# Nanobody design against a MoaD-related C-terminal domain

The target was a bacterial molybdopterin cofactor biosynthesis MoaD-related C-terminal domain-containing protein.

Target sequence: MKRLELRNVPAKLIRGYLVSEFGGGEQPDGSVEGEGWVVRFEDGEPVRFGPHTVVPVLFVEIEGSEAGRATAFVIRRSLRGGG

Starting nanobody, numbered sequentially: QVQLQESGGGLVAAGGSLRLSCAASGNISSFDRLGWYRQAPGKERELVASILIGDIIIYADSVKGRFTISRDNAKNTVYLAMASLKPEDTAVYYCAADNFDYGTYNIHGADNYAYWGQGTQVTVSS

The predicted pose of the binder on its target:
Amino acid sequence: MKRLELRNVPAKLIRGYLVSEFGGGEQPDGSVEGEGWVVRFEDGEPVRFGPHTVVPVLFVEIEGSEAGRATAFVIRRSLRGGG
Amino acid sequence: QVQLQESGGGLVAAGGSLRLSCAASGNISSFDRLGWYRQAPGKERELVASILIGDIIIYADSVKGRFTISRDNAKNTVYLAMASLKPEDTAVYYCAADNFDYGTYNIHGADNYAYWGQGTQVTVSS
Repeated sequence: MKRLELRNVPAKLIRGYLVSEFGGGEQPDGSVEGEGWVVRFEDGEPVRFGPHTVVPVLFVEIEGSEAGRATAFVIRRSLRGGG
Repeated sequence: QVQLQESGGGLVAAGGSLRLSCAASGNISSFDRLGWYRQAPGKERELVASILIGDIIIYADSVKGRFTISRDNAKNTVYLAMASLKPEDTAVYYCAADNFDYGTYNIHGADNYAYWGQGTQVTVSS
């Protein structure tokens, strides 16, 4: 199981990409499942950088025989959103 | 258990070039991330460049356009080509390798790397 910390990336965005571009199906609990992989989301405590900057944190858990491919996909899509 | 050994550091004039090498004792193609980090005196260790799973490459903003990370899987070696060097690049440079299976991973940070080299000094004179 792989667990990522993403910053400035909303779960809705990553979920949408997994469904539209990676063959995923959204589940009632907000997870996304595909052939050989499952991706789960958890909001983390925001990180504060000085008095004026608060950065949202998203934890993404990825498991299954295809977790490596799914992890690479999530990272690639997350970089477009927040660099 | 994988061991990492950096080489190629040294003293170089500003505007010059160096190529760092990181020899691994094991198969580097199996890692989820391979990276170069640096630590200047009095500063925290920071990302320079990394190769992530899926061949995704990340650079620190301060080195984009000047540094290139690459790897040779057949030689189990990771490289950092450094050009247009500035005095601000003076630091100990560390090679690191990890898989995303042992904790929680921020792909831009230095936390939770399983393997680190001992470091190689790069000194850029003005």

All structures and binding outcomes here were computational predictions, and none was measured.

## CDR2, CDR3 and the target's strand edge

Round 1 combined L52→Y, G54→D and Y105→K, and computed binding fell sharply. In the parent sequence, L52 had grazed target I75, G54 had made a backbone hydrogen bond to target R76, and Y105 had paired backbone to backbone with target strand residues R3 and E5. The variant had no reliable pose, leaving the cause unresolved.

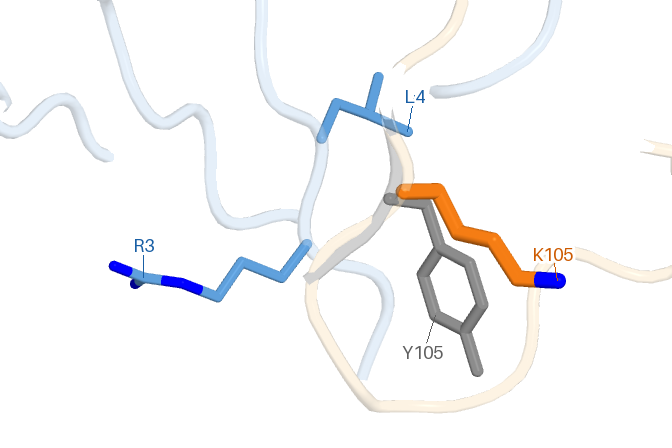
Y105→K near target R3 and L4, with the old side chain gray, the new one orange and target residues blue. In every panel, a dashed line is a polar contact in that particular model; the text follows the consensus of the predictions, so the two can differ.

Round 2 tried I107→Q, which left computed binding about level. Isoleucine had packed against target I75 and L79, whereas glutamine hydrogen-bonded to the backbone of target R7. Binder H108 also gained contact with R7, and T104 traded its R3 hydrogen bond and F59 contact for L4. Gains and losses may have cancelled, and I107 stayed.

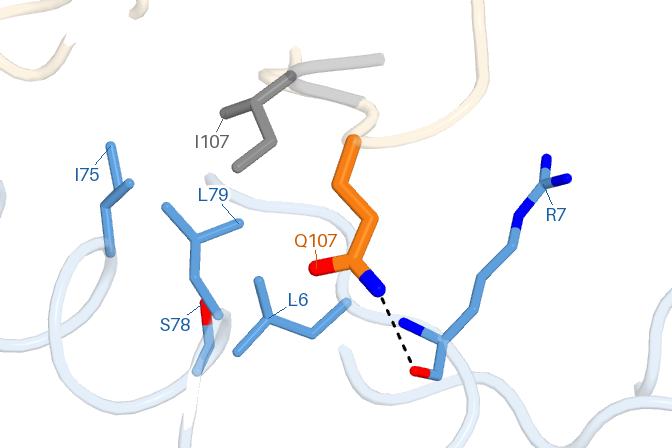
I107→Q with target L6, R7, I75, S78 and L79.

In round 3, T104→W made no clear difference to the prediction. Threonine had hydrogen-bonded to target R3 and rested against E5 and F59. Tryptophan instead spread over R3, L4, F59 and E61, while binder F100 gained a backbone bond to R3. The site apparently had room for bulk without rewarding it, and the mutation was not kept.

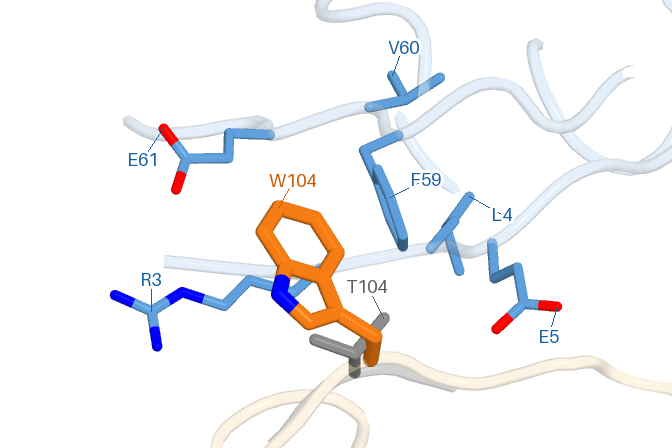
T104→W beside target R3, L4, E5, F59 and E61.

Round 4 introduced I56→E, I58→L and G103→D, giving a far poorer predicted binder. I56 had lain against target helix residues A72, I75 and R76, I58 against L79, and G103 lightly against R3. No dependable pose remained. A charge on that largely nonpolar helix surface may have been costly, but it was not tested alone.

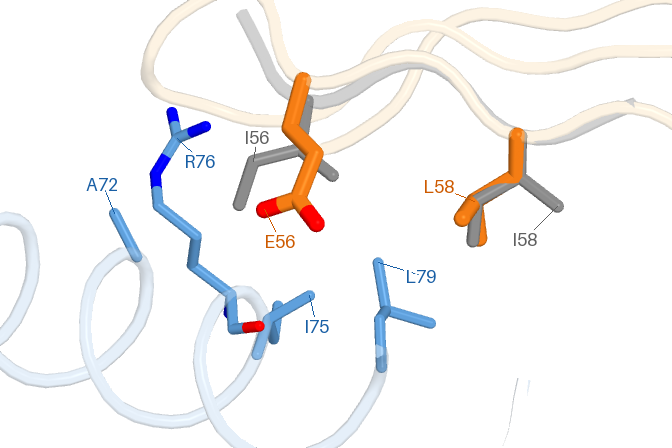
I56→E and I58→L laid onto the parent's pose, with target A72, I75, R76 and L79.

With T104→M in round 5, the model rated binding about as likely as before. Methionine packed against target R3, L4 and F59 without threonine's hydrogen bond, and a backbone bond to R3 shifted from binder Y105 to F100. As with tryptophan, packing seemed to substitute for the polar contact. T104 remained.

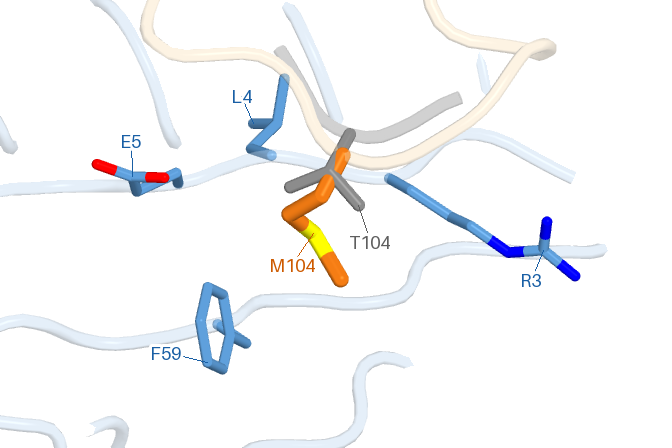
T104→M against target R3, L4, E5 and F59.

## Around target K2 and E5

Round 6 made D32→N, I58→S and G103→M, and came out far behind in the prediction. The mutations removed the CDR1 charge that had formed a salt bridge with target K2, shortened the side chain covering target L79, and added bulk near target R3. Any could have mattered, and the model found no trustworthy pose to separate them.

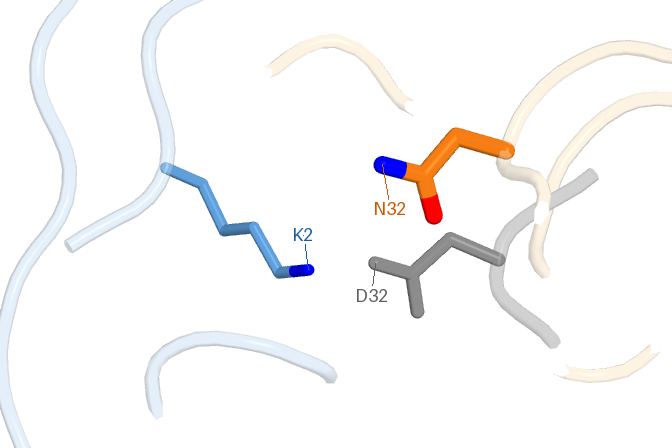
D32→N near target K2.

Round 7 brought F100→M, Y102→N and N106→S, and computed binding went up. Phenylalanine had packed against target K2, L4, T71 and I75, whereas methionine only brushed M1, K2, L4 and T71. Position 102 had no steady target contact before or after, and serine kept asparagine's light touch on E5 but not R7. These sparser contacts did not explain the gain. All three mutations entered the parent sequence, with none individually credited.

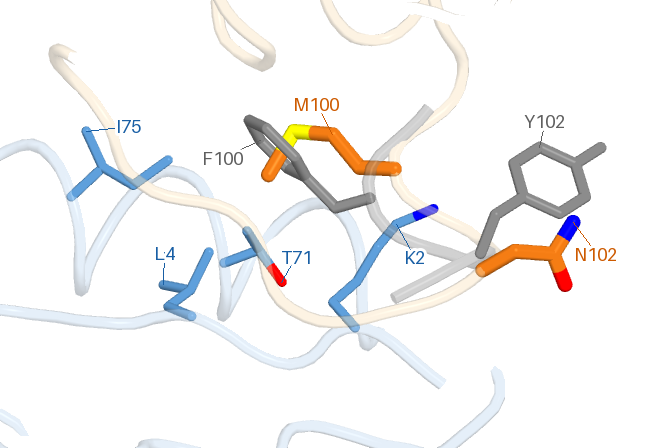
F100→M and Y102→N, with target K2, L4, T71 and I75.

Round 8 applied the reversion S106→N, and the prediction was essentially unchanged. Asparagine lightly touched target E5 and R7, where serine had reached only E5. This suggested that round 7's gain came from position 100, 102 or both. S106 stayed in the parent sequence.

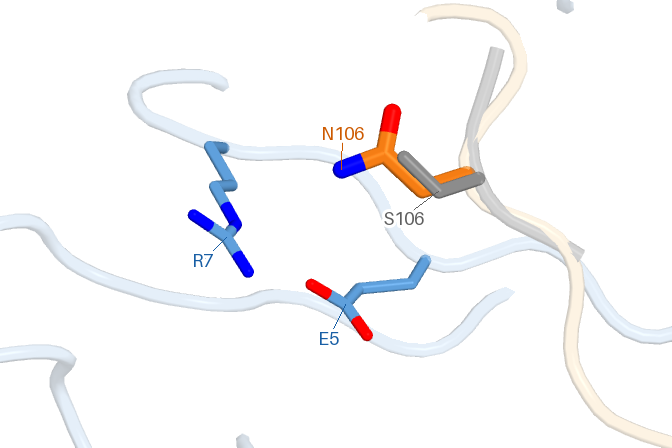
S106→N near target E5 and R7.

## The target's helix face

Round 9 joined G54→K, I56→V and I107→L, a set computed to be unfavorable. K54 kept the backbone bond to target R76 and added packing against G68, R69 and A72. V56 retained isoleucine's partners, while L107 held I75 but lost L79. Thinner hydrophobic coverage or a lysine near two target arginines could have been responsible.

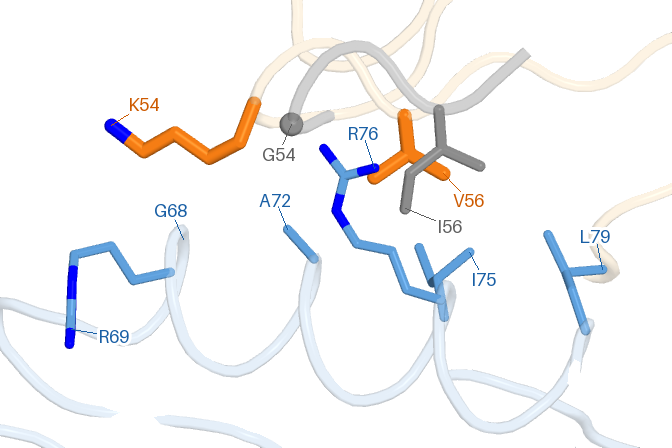
I56→V and G54→K along target G68, R69, A72, I75, R76 and L79.

In round 10, H108→W gave a better predicted binder. Histidine had scarcely reached target L79, whereas tryptophan packed against it. The larger, less polar ring probably covered this helix leucine more effectively. W108 joined the parent sequence.

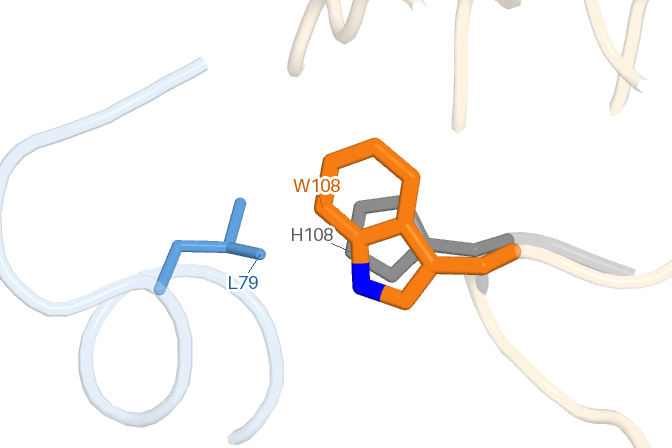
H108→W beside target L79.

Round 11 tested L52→I, S106→G and W108→I, and the variant was much less likely to bind, by the model. I52 packed more closely against target I75 than leucine had, and G106 still grazed E5. However, I108 made no steady contact, and binder D101 lost its salt bridge to target K2. Losing the tryptophan plausibly contributed, although glycine might also have loosened CDR3.

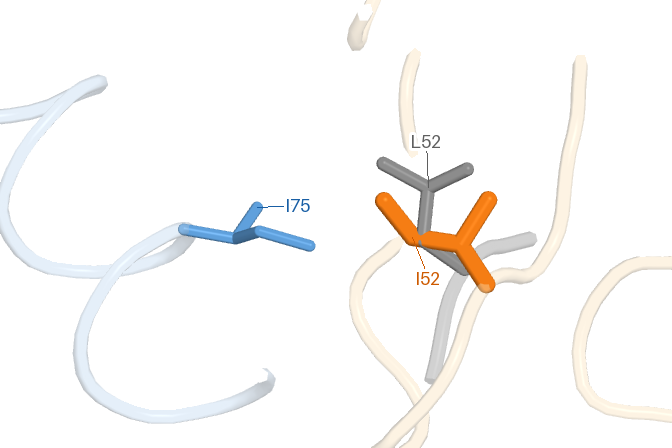
L52→I next to target I75.

Round 12 put L52→I together with I56→V and D101→G, and computed binding dropped steeply. Two side chains facing the target helix changed shape, and the aspartate paired with target K2 was removed. No credible pose emerged. L52→I and I56→V had each appeared in an earlier unfavorable set, but neither had been isolated.

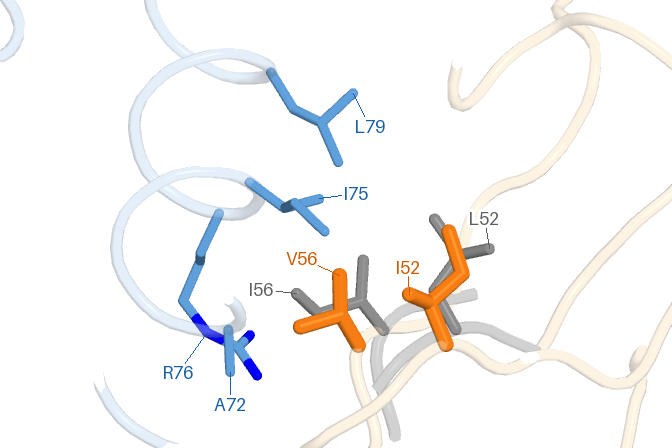
I56→V and L52→I, with target A72, I75, R76 and L79.

## CDR3 along the strand, CDR2 along the helix

Round 13 repeated S106→N, now alongside W108, and came out ahead in the prediction. Asparagine packed against target E5, which serine had only skimmed, although binder I53 lost contact with target T71. The same mutation had been neutral in round 8, so W108 may have positioned the loop to use the longer side chain. N106 was carried forward.

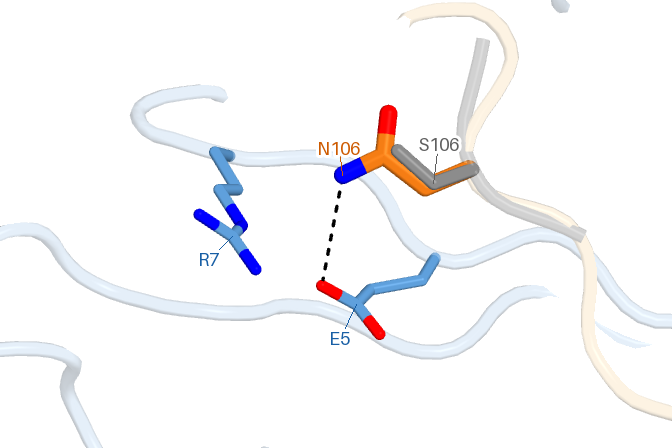
S106→N with target E5 and R7.

Round 14 introduced I53→H, I56→F and N106→Y, yielding a much poorer predicted binder. H53 contacted target G68 and R69 instead of G68 and A72, F56 kept I75 and R76 but also lost A72, and G54's backbone bond to R76 disappeared. Y106 packed against E5 and R7, while binder L52 and M100 gained packing on I75 and T71, respectively. The rings may have kept CDR2 from sitting close over the small A72, though tyrosine's share was unknown.

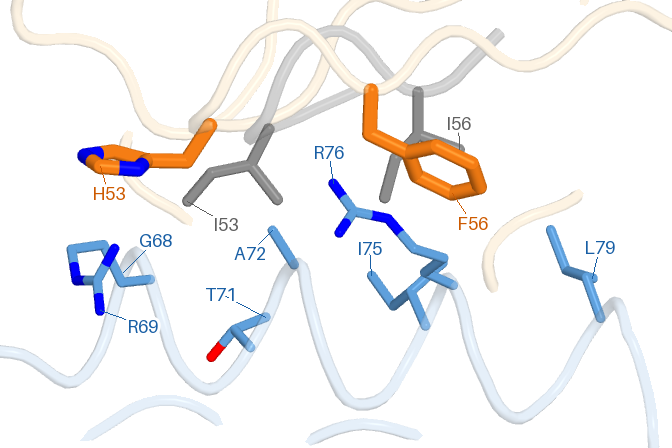
I56→F and I53→H against target G68, R69, T71, A72, I75, R76 and L79.

With N106→Q in round 15, computed binding went down. Glutamine kept the packing against target E5 and added a hydrogen bond to it, but binder I58 lost contact with target L79. The extra methylene may have shifted the nanobody at the expense of the helix contact. N106 stayed.

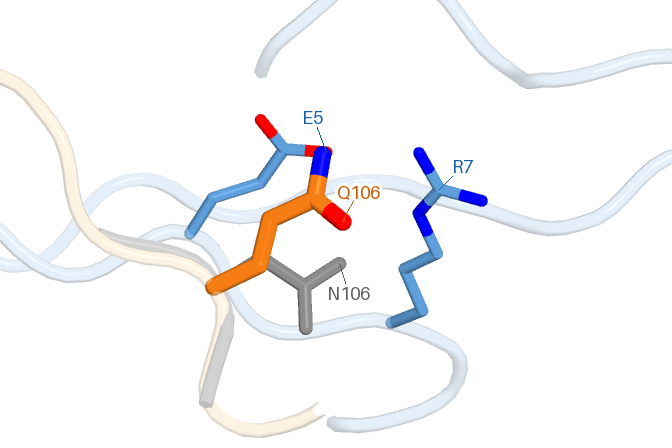
N106→Q beside target E5 and R7.

Round 16 tried D101→E, which was computed to be roughly neutral. Aspartate's salt bridge with target K2 gave way to glancing contacts with M1 and K2, and binder W108 no longer packed against L79. The contacts did not explain why these losses cost so little, but neither appeared indispensable here. D101 was retained.

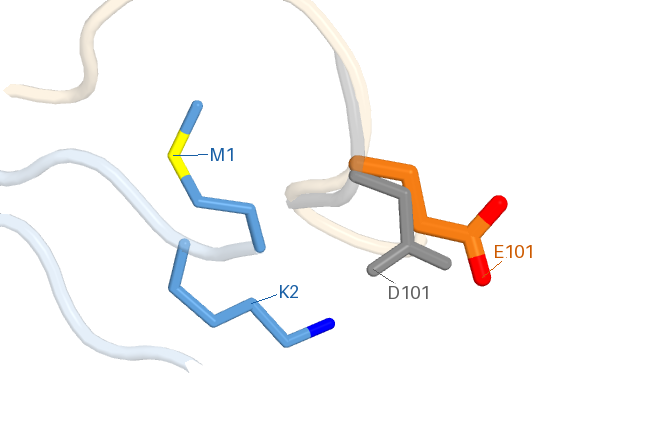
D101→E near target M1 and K2.

In round 17, M100→Q finished about even in the prediction. Methionine's faint contacts with target M1, K2, L4, T71 and I75 were replaced by a backbone hydrogen bond to K2, while binder N99 lost its own. Binder I53 gained packing on T71, Y105 gained L4, and N106 bonded to the E5 backbone, but T104 lost E5. The contacts seemed redistributed without net benefit, and M100 remained.

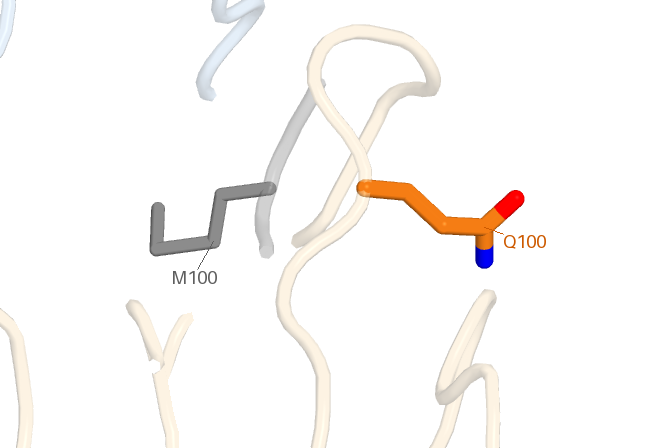
M100→Q, with the old binder laid onto the new pose and no target residue close enough to draw.

## The whole interface

The best design came from round 13 and differed from the start by F100→M, Y102→N and H108→W. It was a far better predicted binder, with a confidently modelled interface.

Its sequence: QVQLQESGGGLVAAGGSLRLSCAASGNISSFDRLGWYRQAPGKERELVASILIGDIIIYADSVKGRFTISRDNAKNTVYLAMASLKPEDTAVYYCAADNMDNGTYNIWGADNYAYWGQGTQVTVSS

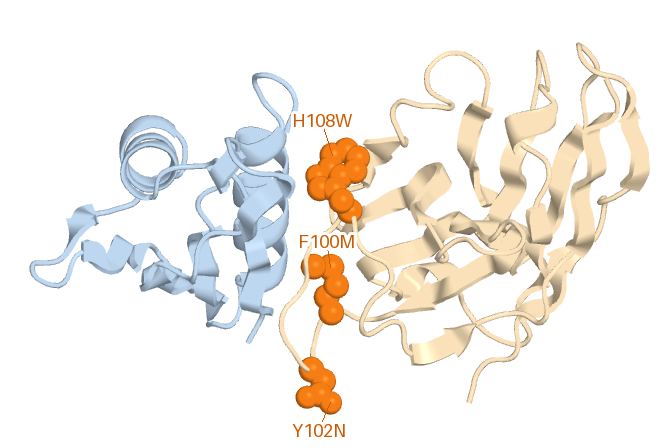
The final complex, with the target pale blue, the binder pale orange and side chains that differ from the start as orange spheres.

The predictions favored a binder that engaged both the target's first strand and its helix. On the strand, binder Y105 paired through its backbone with R3 and E5, N99 made a backbone bond to K2, and the acidic D32 and D101 formed salt bridges with K2. Position 106 did best with asparagine against E5, provided W108 was present. Position 104 accepted threonine, methionine or tryptophan, and position 100 did as well with glutamine as with methionine.

On the helix, the model favored hydrophobic coverage: binder I53 and I56 over A72, I56 and I107 against I75, and I58 and the large W108 ring on L79, with G54 bonded through its backbone to R76. Position 107 had also tolerated glutamine in the starting sequence.

The predictions argued against lengthening N106 to glutamine and for caution in CDR2. Every set that altered position 52, 53, 54, 56 or 58 fell behind, although each also changed CDR3. Removing the charge at 32 or 101 was tried only within strongly unfavorable sets. Extra contacts alone were a poor guide to computed binding.